Our target is the bacterial protein HhA: MIHLFSAGIKMAKTKQEWLYQLRRCSSVNTLEKIIHKNRDSLLNSERESFNSAADHRLAELITGKLYDRIPKEIWKYVR

Our starting binder is a nanobody, numbered sequentially along its chain: QVQLQESGGGLVQAGDSLRLSCAASGRTSSIYAMGWFRQAPGKEREFVAASLLSTYYADSVKGRFTISRNNAKNTVYLQMNSLKPEDTAVYYCVADTFLGWFRRRSGPDSLYWGQGTQVTVSS

Every structure and binding outcome here is a computer prediction, and none has been measured.

## Step 1: Leu53 and Ser106

We begin with phenylalanine in place of the binder's Leu53 and methionine in place of Ser106. Leu53, in CDR2, rests against the target's Ile35, Asn51 and Asp55, and its backbone hydrogen-bonds to Asp55. Ser106, in CDR3, has no stable contact.

It seems that this pair, placed in the starting design, is very unfavorable to predicted binding. No reliable pose emerges, so we have no new contacts to explain why. The starting design remains the running best.

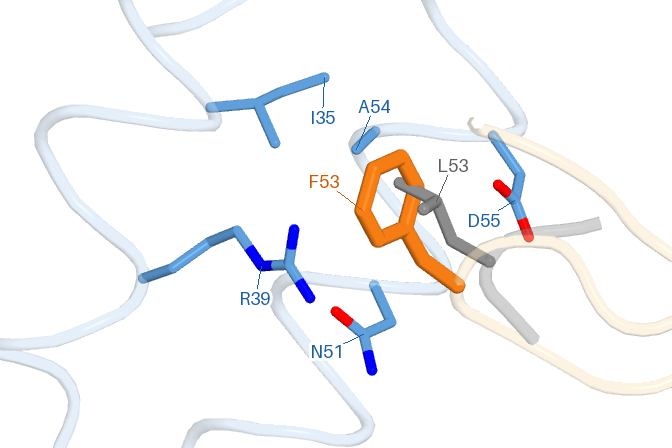
Phenylalanine in place of Leu53 by the target's Ile35, Asn51 and Asp55, with the old side chain gray, the new one orange and target residues blue. The close-ups each come from a single predicted structure, whose polar contacts are dashed; the description keeps to bonds found in a majority of the models.

## Step 2: Leu53 and Asp109

Next comes histidine in place of Leu53, beside the target's Ile35, with glutamate in place of Asp109, a CDR3 residue with no lasting contact.

The predicted effect on the target: probable impairment. Again the pose is uncertain. A polar ring may suit Ile35 less well than leucine does, though we cannot separate the two substitutions.

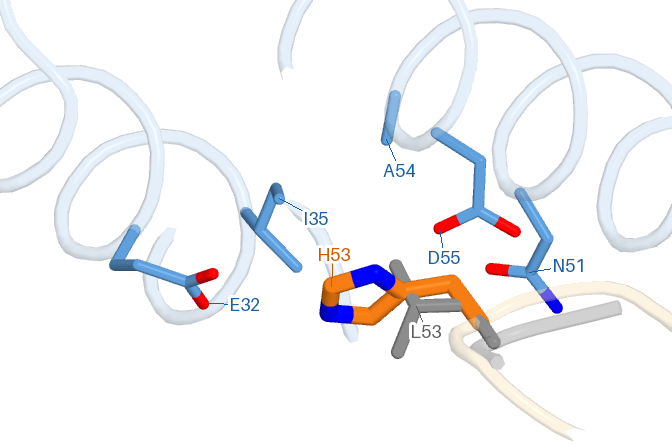
Histidine in place of Leu53, with the target's Ile35, Asn51 and Asp55.

## Step 3: Tyr32 and Ser54

Now take serine in place of Tyr32 and leucine in place of Ser54. Tyr32, in CDR1, hydrogen-bonds to the target's Asp55 and leans on Leu58. Ser54, in CDR2, touches the target's Asn51 and bonds to Asp55 through its backbone.

Under these substitutions, predicted affinity moves sharply downward, and the pose is unresolved. Serine is probably too short to replace tyrosine's bond, and leucine may crowd a polar spot.

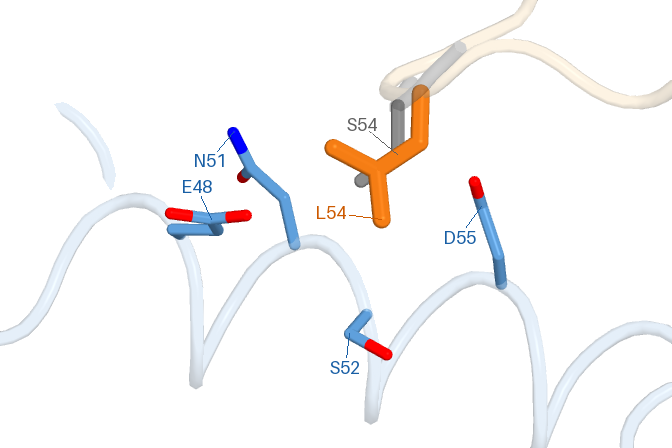
Leucine in place of Ser54, with the target's Glu48, Asn51, Ser52 and Asp55.

## Step 4: Asp59 and Leu99

Here we have glutamine in place of Asp59 and valine in place of Leu99. Asp59, in CDR2, forms a salt bridge with the target's Lys72, while Leu99, in CDR3, only grazes the target's Val28 and Glu32.

With these installed, the nanobody is expected to prove a far inferior binder, with no dependable pose. Glutamine is neutral, so losing the salt bridge is a plausible cause.

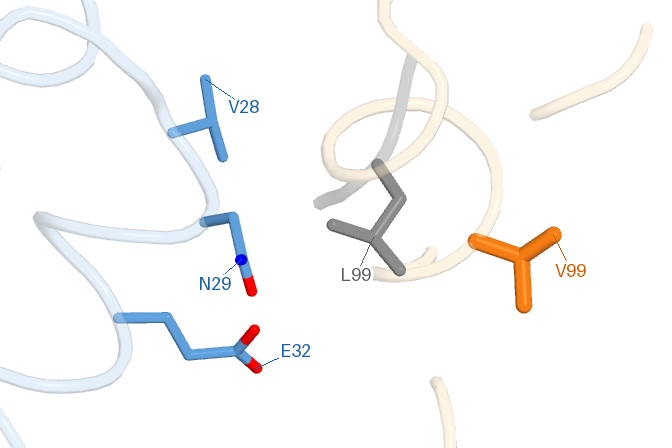
Valine in place of Leu99, with the target's Val28, Asn29 and Glu32.

## Step 5: Tyr56 and Tyr57

Staying in CDR2, consider phenylalanine in place of Tyr56 and aspartate in place of Tyr57. Tyr56 lies against the target's Asp55 and hydrogen-bonds to it. Tyr57 makes no steady contact.

Here's the takeaway: predicted binding deteriorates badly. The binder finds no convincing pose. Phenylalanine lacks the hydroxyl that bonds to Asp55, which may matter, and the new aspartate could also unsettle the loop.

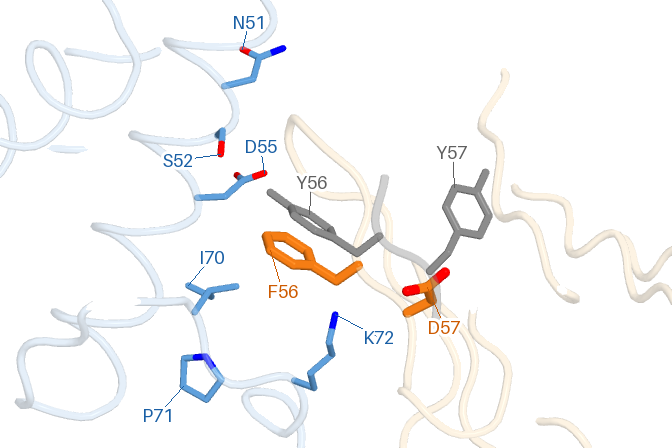
Phenylalanine in place of Tyr56 and aspartate in place of Tyr57, with the target's Ser52, Asp55 and Lys72.

## Step 6: Leu52 and Leu53

This step puts valine in place of Leu52 and glycine in place of Leu53. In CDR2, Leu52 sits against the target's Asp55 and Trp75, and its neighbor covers Ile35 and Asn51.

It seems that the pair is strongly unfavorable to modelled binding, and no pose can be trusted. Both substitutions remove hydrophobic surface, probably leaving the loop too little to press against the target.

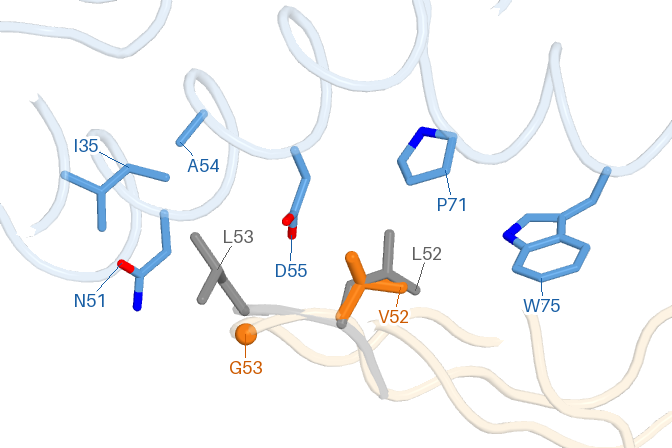
Valine in place of Leu52 and glycine in place of Leu53, laid onto the earlier pose by the target's Ile35, Asp55 and Trp75.

## Step 7: Leu52 and Leu53 again

At the same two positions, facing the target's Trp75 and Ile35, we try tyrosine in place of Leu52 and histidine in place of Leu53.

The computed effect: probable impairment, and a large one, with no settled pose. The drop exceeds that in step 2, which also had His53, so tyrosine may be too bulky for position 52.

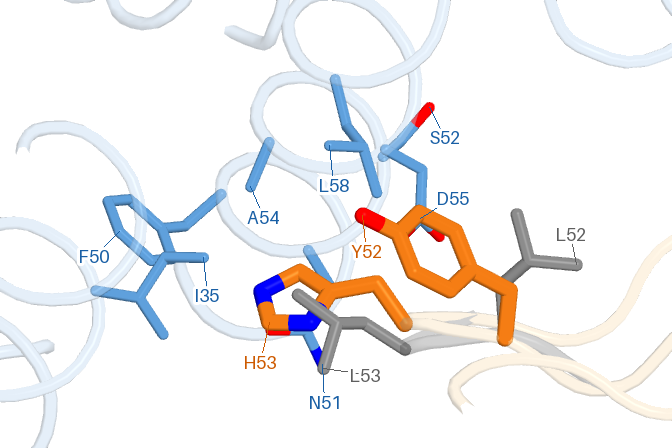
Tyrosine in place of Leu52 and histidine in place of Leu53, laid onto the earlier pose by the target's Ile35, Asn51 and Asp55.

## Step 8: Asp96 and Phe98

We turn to CDR3, with glycine in place of Asp96 and proline in place of Phe98. Asp96 has no stable contact, and Phe98 lies on the target's Val28 and Glu32.

Under these substitutions, predicted affinity moves sharply upward, and this becomes the running best. The pose shifts. Gly96 makes no steady contact, and Pro98 just brushes the target's Glu32, Leu58 and Ile62, so their own contacts hardly explain the gain. Glycine permits unusual backbone angles and proline restricts them, so together they may reshape the loop to fit better.

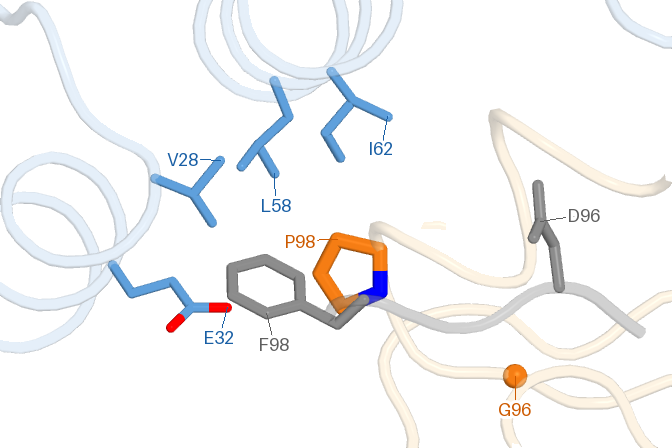
Glycine in place of Asp96 and proline in place of Phe98, with the target's Val28, Glu32, Leu58 and Ile62.

## Step 9: Ser54 and Tyr56

Keeping Gly96 and Pro98, we add glycine in place of Ser54 and arginine in place of Tyr56. In the shifted pose, Ser54 also hydrogen-bonds to the target's Glu48 and touches Ser52. Tyr56 keeps its bond to the target's Asp55 and also meets Trp75.

With these installed, we expect a far inferior binder, and no clear pose appears. Both hydroxyls are gone. Arginine could in principle pair with Asp55, but it may be a poor stand-in for a rigid ring.

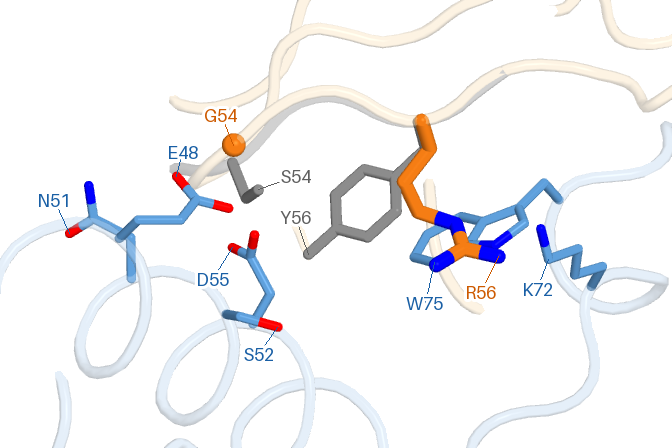
Glycine in place of Ser54 and arginine in place of Tyr56, laid onto the earlier pose by the target's Glu48, Asp55 and Trp75.

## Step 10: Leu53 and Arg104

Next is isoleucine in place of Leu53, with phenylalanine in place of Arg104. The backbone of Leu53 now bonds to both Asn51 and Asp55 of the target. Arg104, in CDR3, lies along the target's Trp75 and bonds to the backbone of Lys76.

The takeaway: predicted binding deteriorates. Ile53 touches the same residues but loses the bond to Asn51, perhaps because branching near the backbone strains the loop. Phe104 meets the target's Trp75, Tyr77 and Val78, without a hydrogen bond. Either change could be responsible.

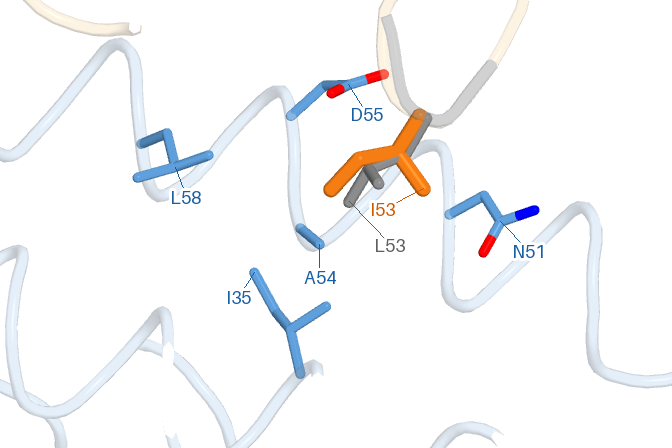
Isoleucine in place of Leu53, with the target's Ile35, Asn51 and Asp55.

## Step 11: Tyr32 and Leu53

Consider histidine in place of Tyr32 and glutamine in place of Leu53. Both old residues hold the target's Asp55, the tyrosine also touching Leu58 and the leucine Ile35.

It seems that this pair is very unfavorable to predicted binding. The binder docks differently, with His32 against the target's Tyr77 and Gln53 skimming Ile62 and Thr63. Disturbing both holds on Asp55 probably costs it the earlier pose.

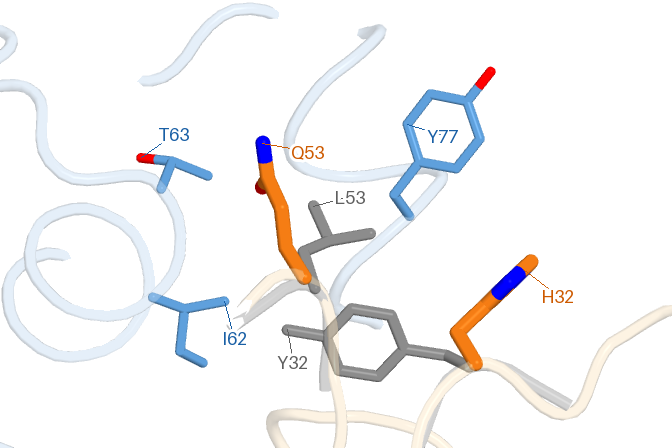
Histidine in place of Tyr32 and glutamine in place of Leu53, with the old binder laid onto the new pose by the target's Ile62, Thr63 and Tyr77.

## Step 12: Phe102 and Arg104

In CDR3, we try tyrosine in place of Phe102 and tyrosine in place of Arg104. Phe102 covers the target's Leu58, Ala59 and Ile62, and Arg104 reaches Trp75 and Lys76.

The predicted effect: a probable wash, so the running best stands. Tyr102 keeps the hydrophobic contacts, adds the target's Ile74 and bonds to the backbone of Asp55. Tyr104 has no lasting contact. A gain may offset a loss, or neither change may matter much.

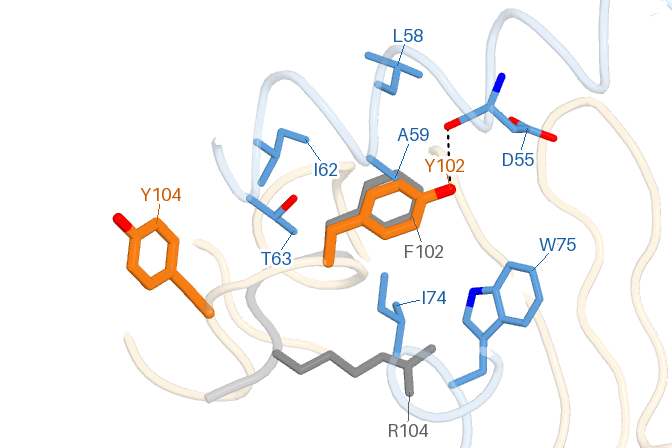
Tyrosine in place of both Phe102 and Arg104, with the target's Asp55, Leu58, Ile62 and Trp75.

## Step 13: Leu52 and Tyr56

Now we have valine in place of Leu52 and aspartate in place of Tyr56. Both old residues contact the target's Asp55 and Trp75.

Under these substitutions, computed affinity moves steeply downward. Val52 no longer reaches Trp75. Asp56 hydrogen-bonds to Trp75 but leaves Asp55, and the binder's Ser54 switches its side-chain bond from Glu48 to Asp55. The binder's Ala50 and Pro98 pick up some packing, evidently too little. The likely trouble is lost bulk, plus a negative charge near the acidic Asp55.

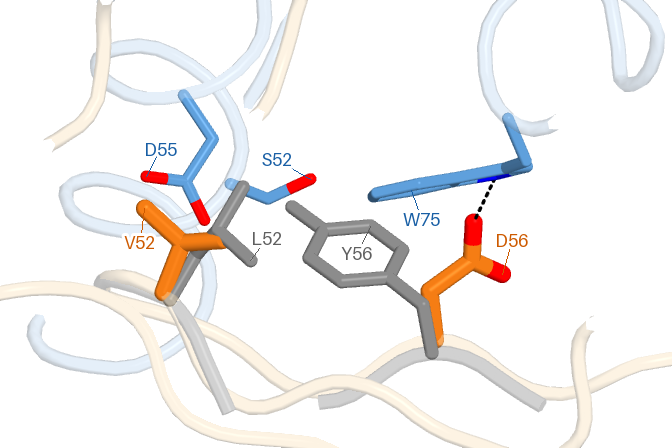
Valine in place of Leu52 and aspartate in place of Tyr56, with the target's Ser52, Asp55 and Trp75.

## Step 14: Leu53 and Thr97

Here is glycine in place of Leu53, with lysine in place of Thr97. The leucine spans the target's Ile35, Asn51 and Asp55, while the CDR3 threonine has no stable contact.

With these installed, we predict a far inferior binder, lacking a reliable pose. Gly53 has now fared badly with two different partners, suggesting that this position needs a side chain.

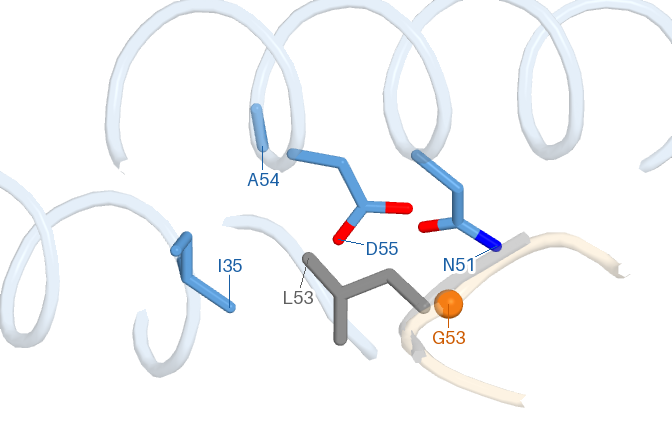
Glycine in place of Leu53, laid onto the earlier pose by the target's Ile35, Asn51 and Asp55.

## Step 15: Tyr32 and Arg104

Take leucine in place of Tyr32, which holds the target's Asp55 and Leu58, and isoleucine in place of Arg104, which meets Trp75 and Lys76.

Here's the takeaway: modelled binding deteriorates. Leu32 loses steady contact. Ile104 nestles against the target's Ile74, Trp75 and Val78, and the binder's Trp101 and Arg105 gain contacts nearby. Since step 12 tolerates losing Arg104, the missing tyrosine is the likelier cause.

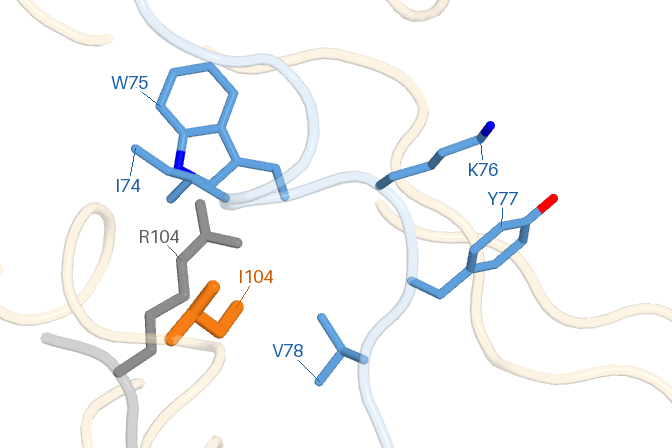
Isoleucine in place of Arg104, with the target's Ile74, Trp75 and Val78.

## Step 16: Leu52 and Tyr56 again

We return to the pair against the target's Asp55 and Trp75, with alanine in place of Leu52 and phenylalanine in place of Tyr56.

It seems that these are unfavorable to predicted binding. Ala52 hardly reaches either target residue. Phe56 touches both but cannot hydrogen-bond, and the binder's Ser54 again trades Glu48 for Asp55. The loss is smaller than in step 13, perhaps because the ring survives and no charge is added.

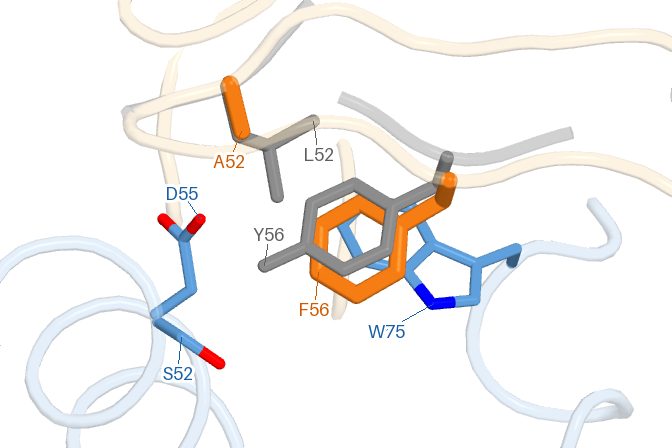
Alanine in place of Leu52 and phenylalanine in place of Tyr56, with the target's Ser52, Asp55 and Trp75.

## Step 17: Leu53 and Thr97 again

Now consider tyrosine in place of Leu53 and serine in place of Thr97. The leucine touches the target's Ile35, Asn51 and Asp55, and the threonine has no steady partner.

The predicted effect: probable improvement, giving a new running best. Tyr53 keeps those contacts and both backbone bonds, and extends to the target's Arg39, Ala54 and Leu58. The binder's Ser54 lets go of the target's Ser52. Ser97 stays clear of the target, so the wider coverage is the likelier explanation, though it is not isolated. A ring alone may not suffice, since phenylalanine and histidine fared poorly here, albeit with other partners. Tyrosine's broad face and polar tip may suit this partly hydrophobic, partly charged surface.

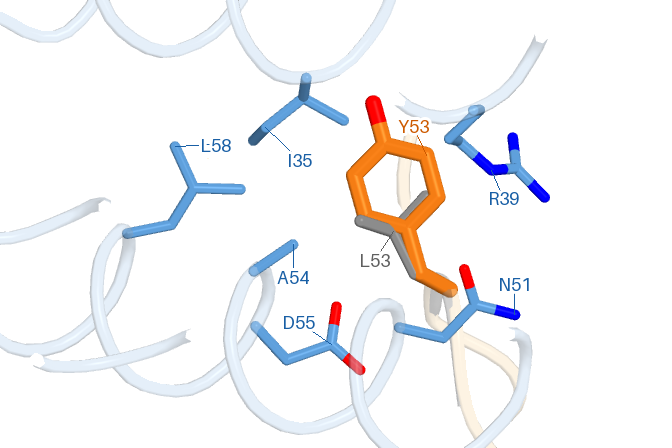
Tyrosine in place of Leu53, with the target's Ile35, Arg39, Asn51, Ala54, Asp55 and Leu58.

## What the predictions favor

The overall best carries Tyr53, Gly96, Ser97 and Pro98. It has a confidently modelled interface and is predicted to bind far better than the start.

Its sequence is: QVQLQESGGGLVQAGDSLRLSCAASGRTSSIYAMGWFRQAPGKEREFVAASLYSTYYADSVKGRFTISRNNAKNTVYLQMNSLKPEDTAVYYCVAGSPLGWFRRRSGPDSLYWGQGTQVTVSS

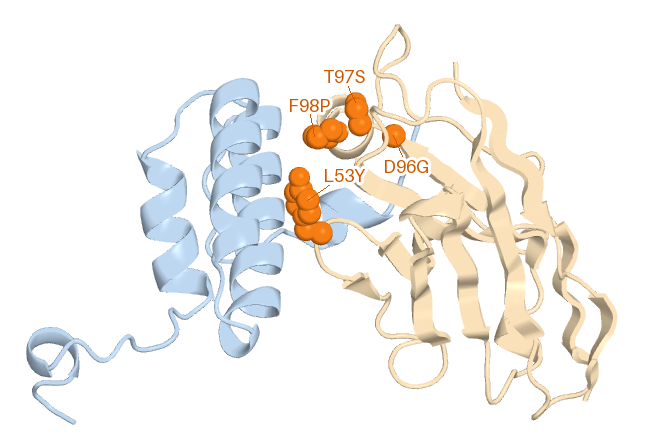
The whole final complex, with the target pale blue, the binder pale orange and the side chains that differ from the start as orange spheres.

The predictions favor a binder organized around the target's Asp55. Tyrosines at binder positions 32 and 56 hydrogen-bond to it, as does the backbone at 53 and 54. Around that center, they favor leucine at 52 against the target's Trp75, tyrosine at 53 across Ile35, Arg39 and Leu58, a small hydroxyl at 54 for Glu48, and an acid at 59 for Lys72.

In CDR3, they favor glycine at 96 together with proline at 98, probably for loop shape, and an aromatic ring at 102 over the target's Leu58, Ala59, Ile62 and Ile74. The binder's Phe47 and Trp101 meet the target's Trp75, Phe37 and Trp113 meet Val78, and Arg103 and Arg104 bond to the backbone of Ile62 and Ile74. Of these, only Arg104 is varied here, and it may be replaceable.

The predictions argue against replacing Tyr32 or Tyr56, resizing Leu52, putting glycine, histidine or glutamine at 53, or removing the charge at 59. Because the substitutions all come in pairs, each single-position preference remains an inference.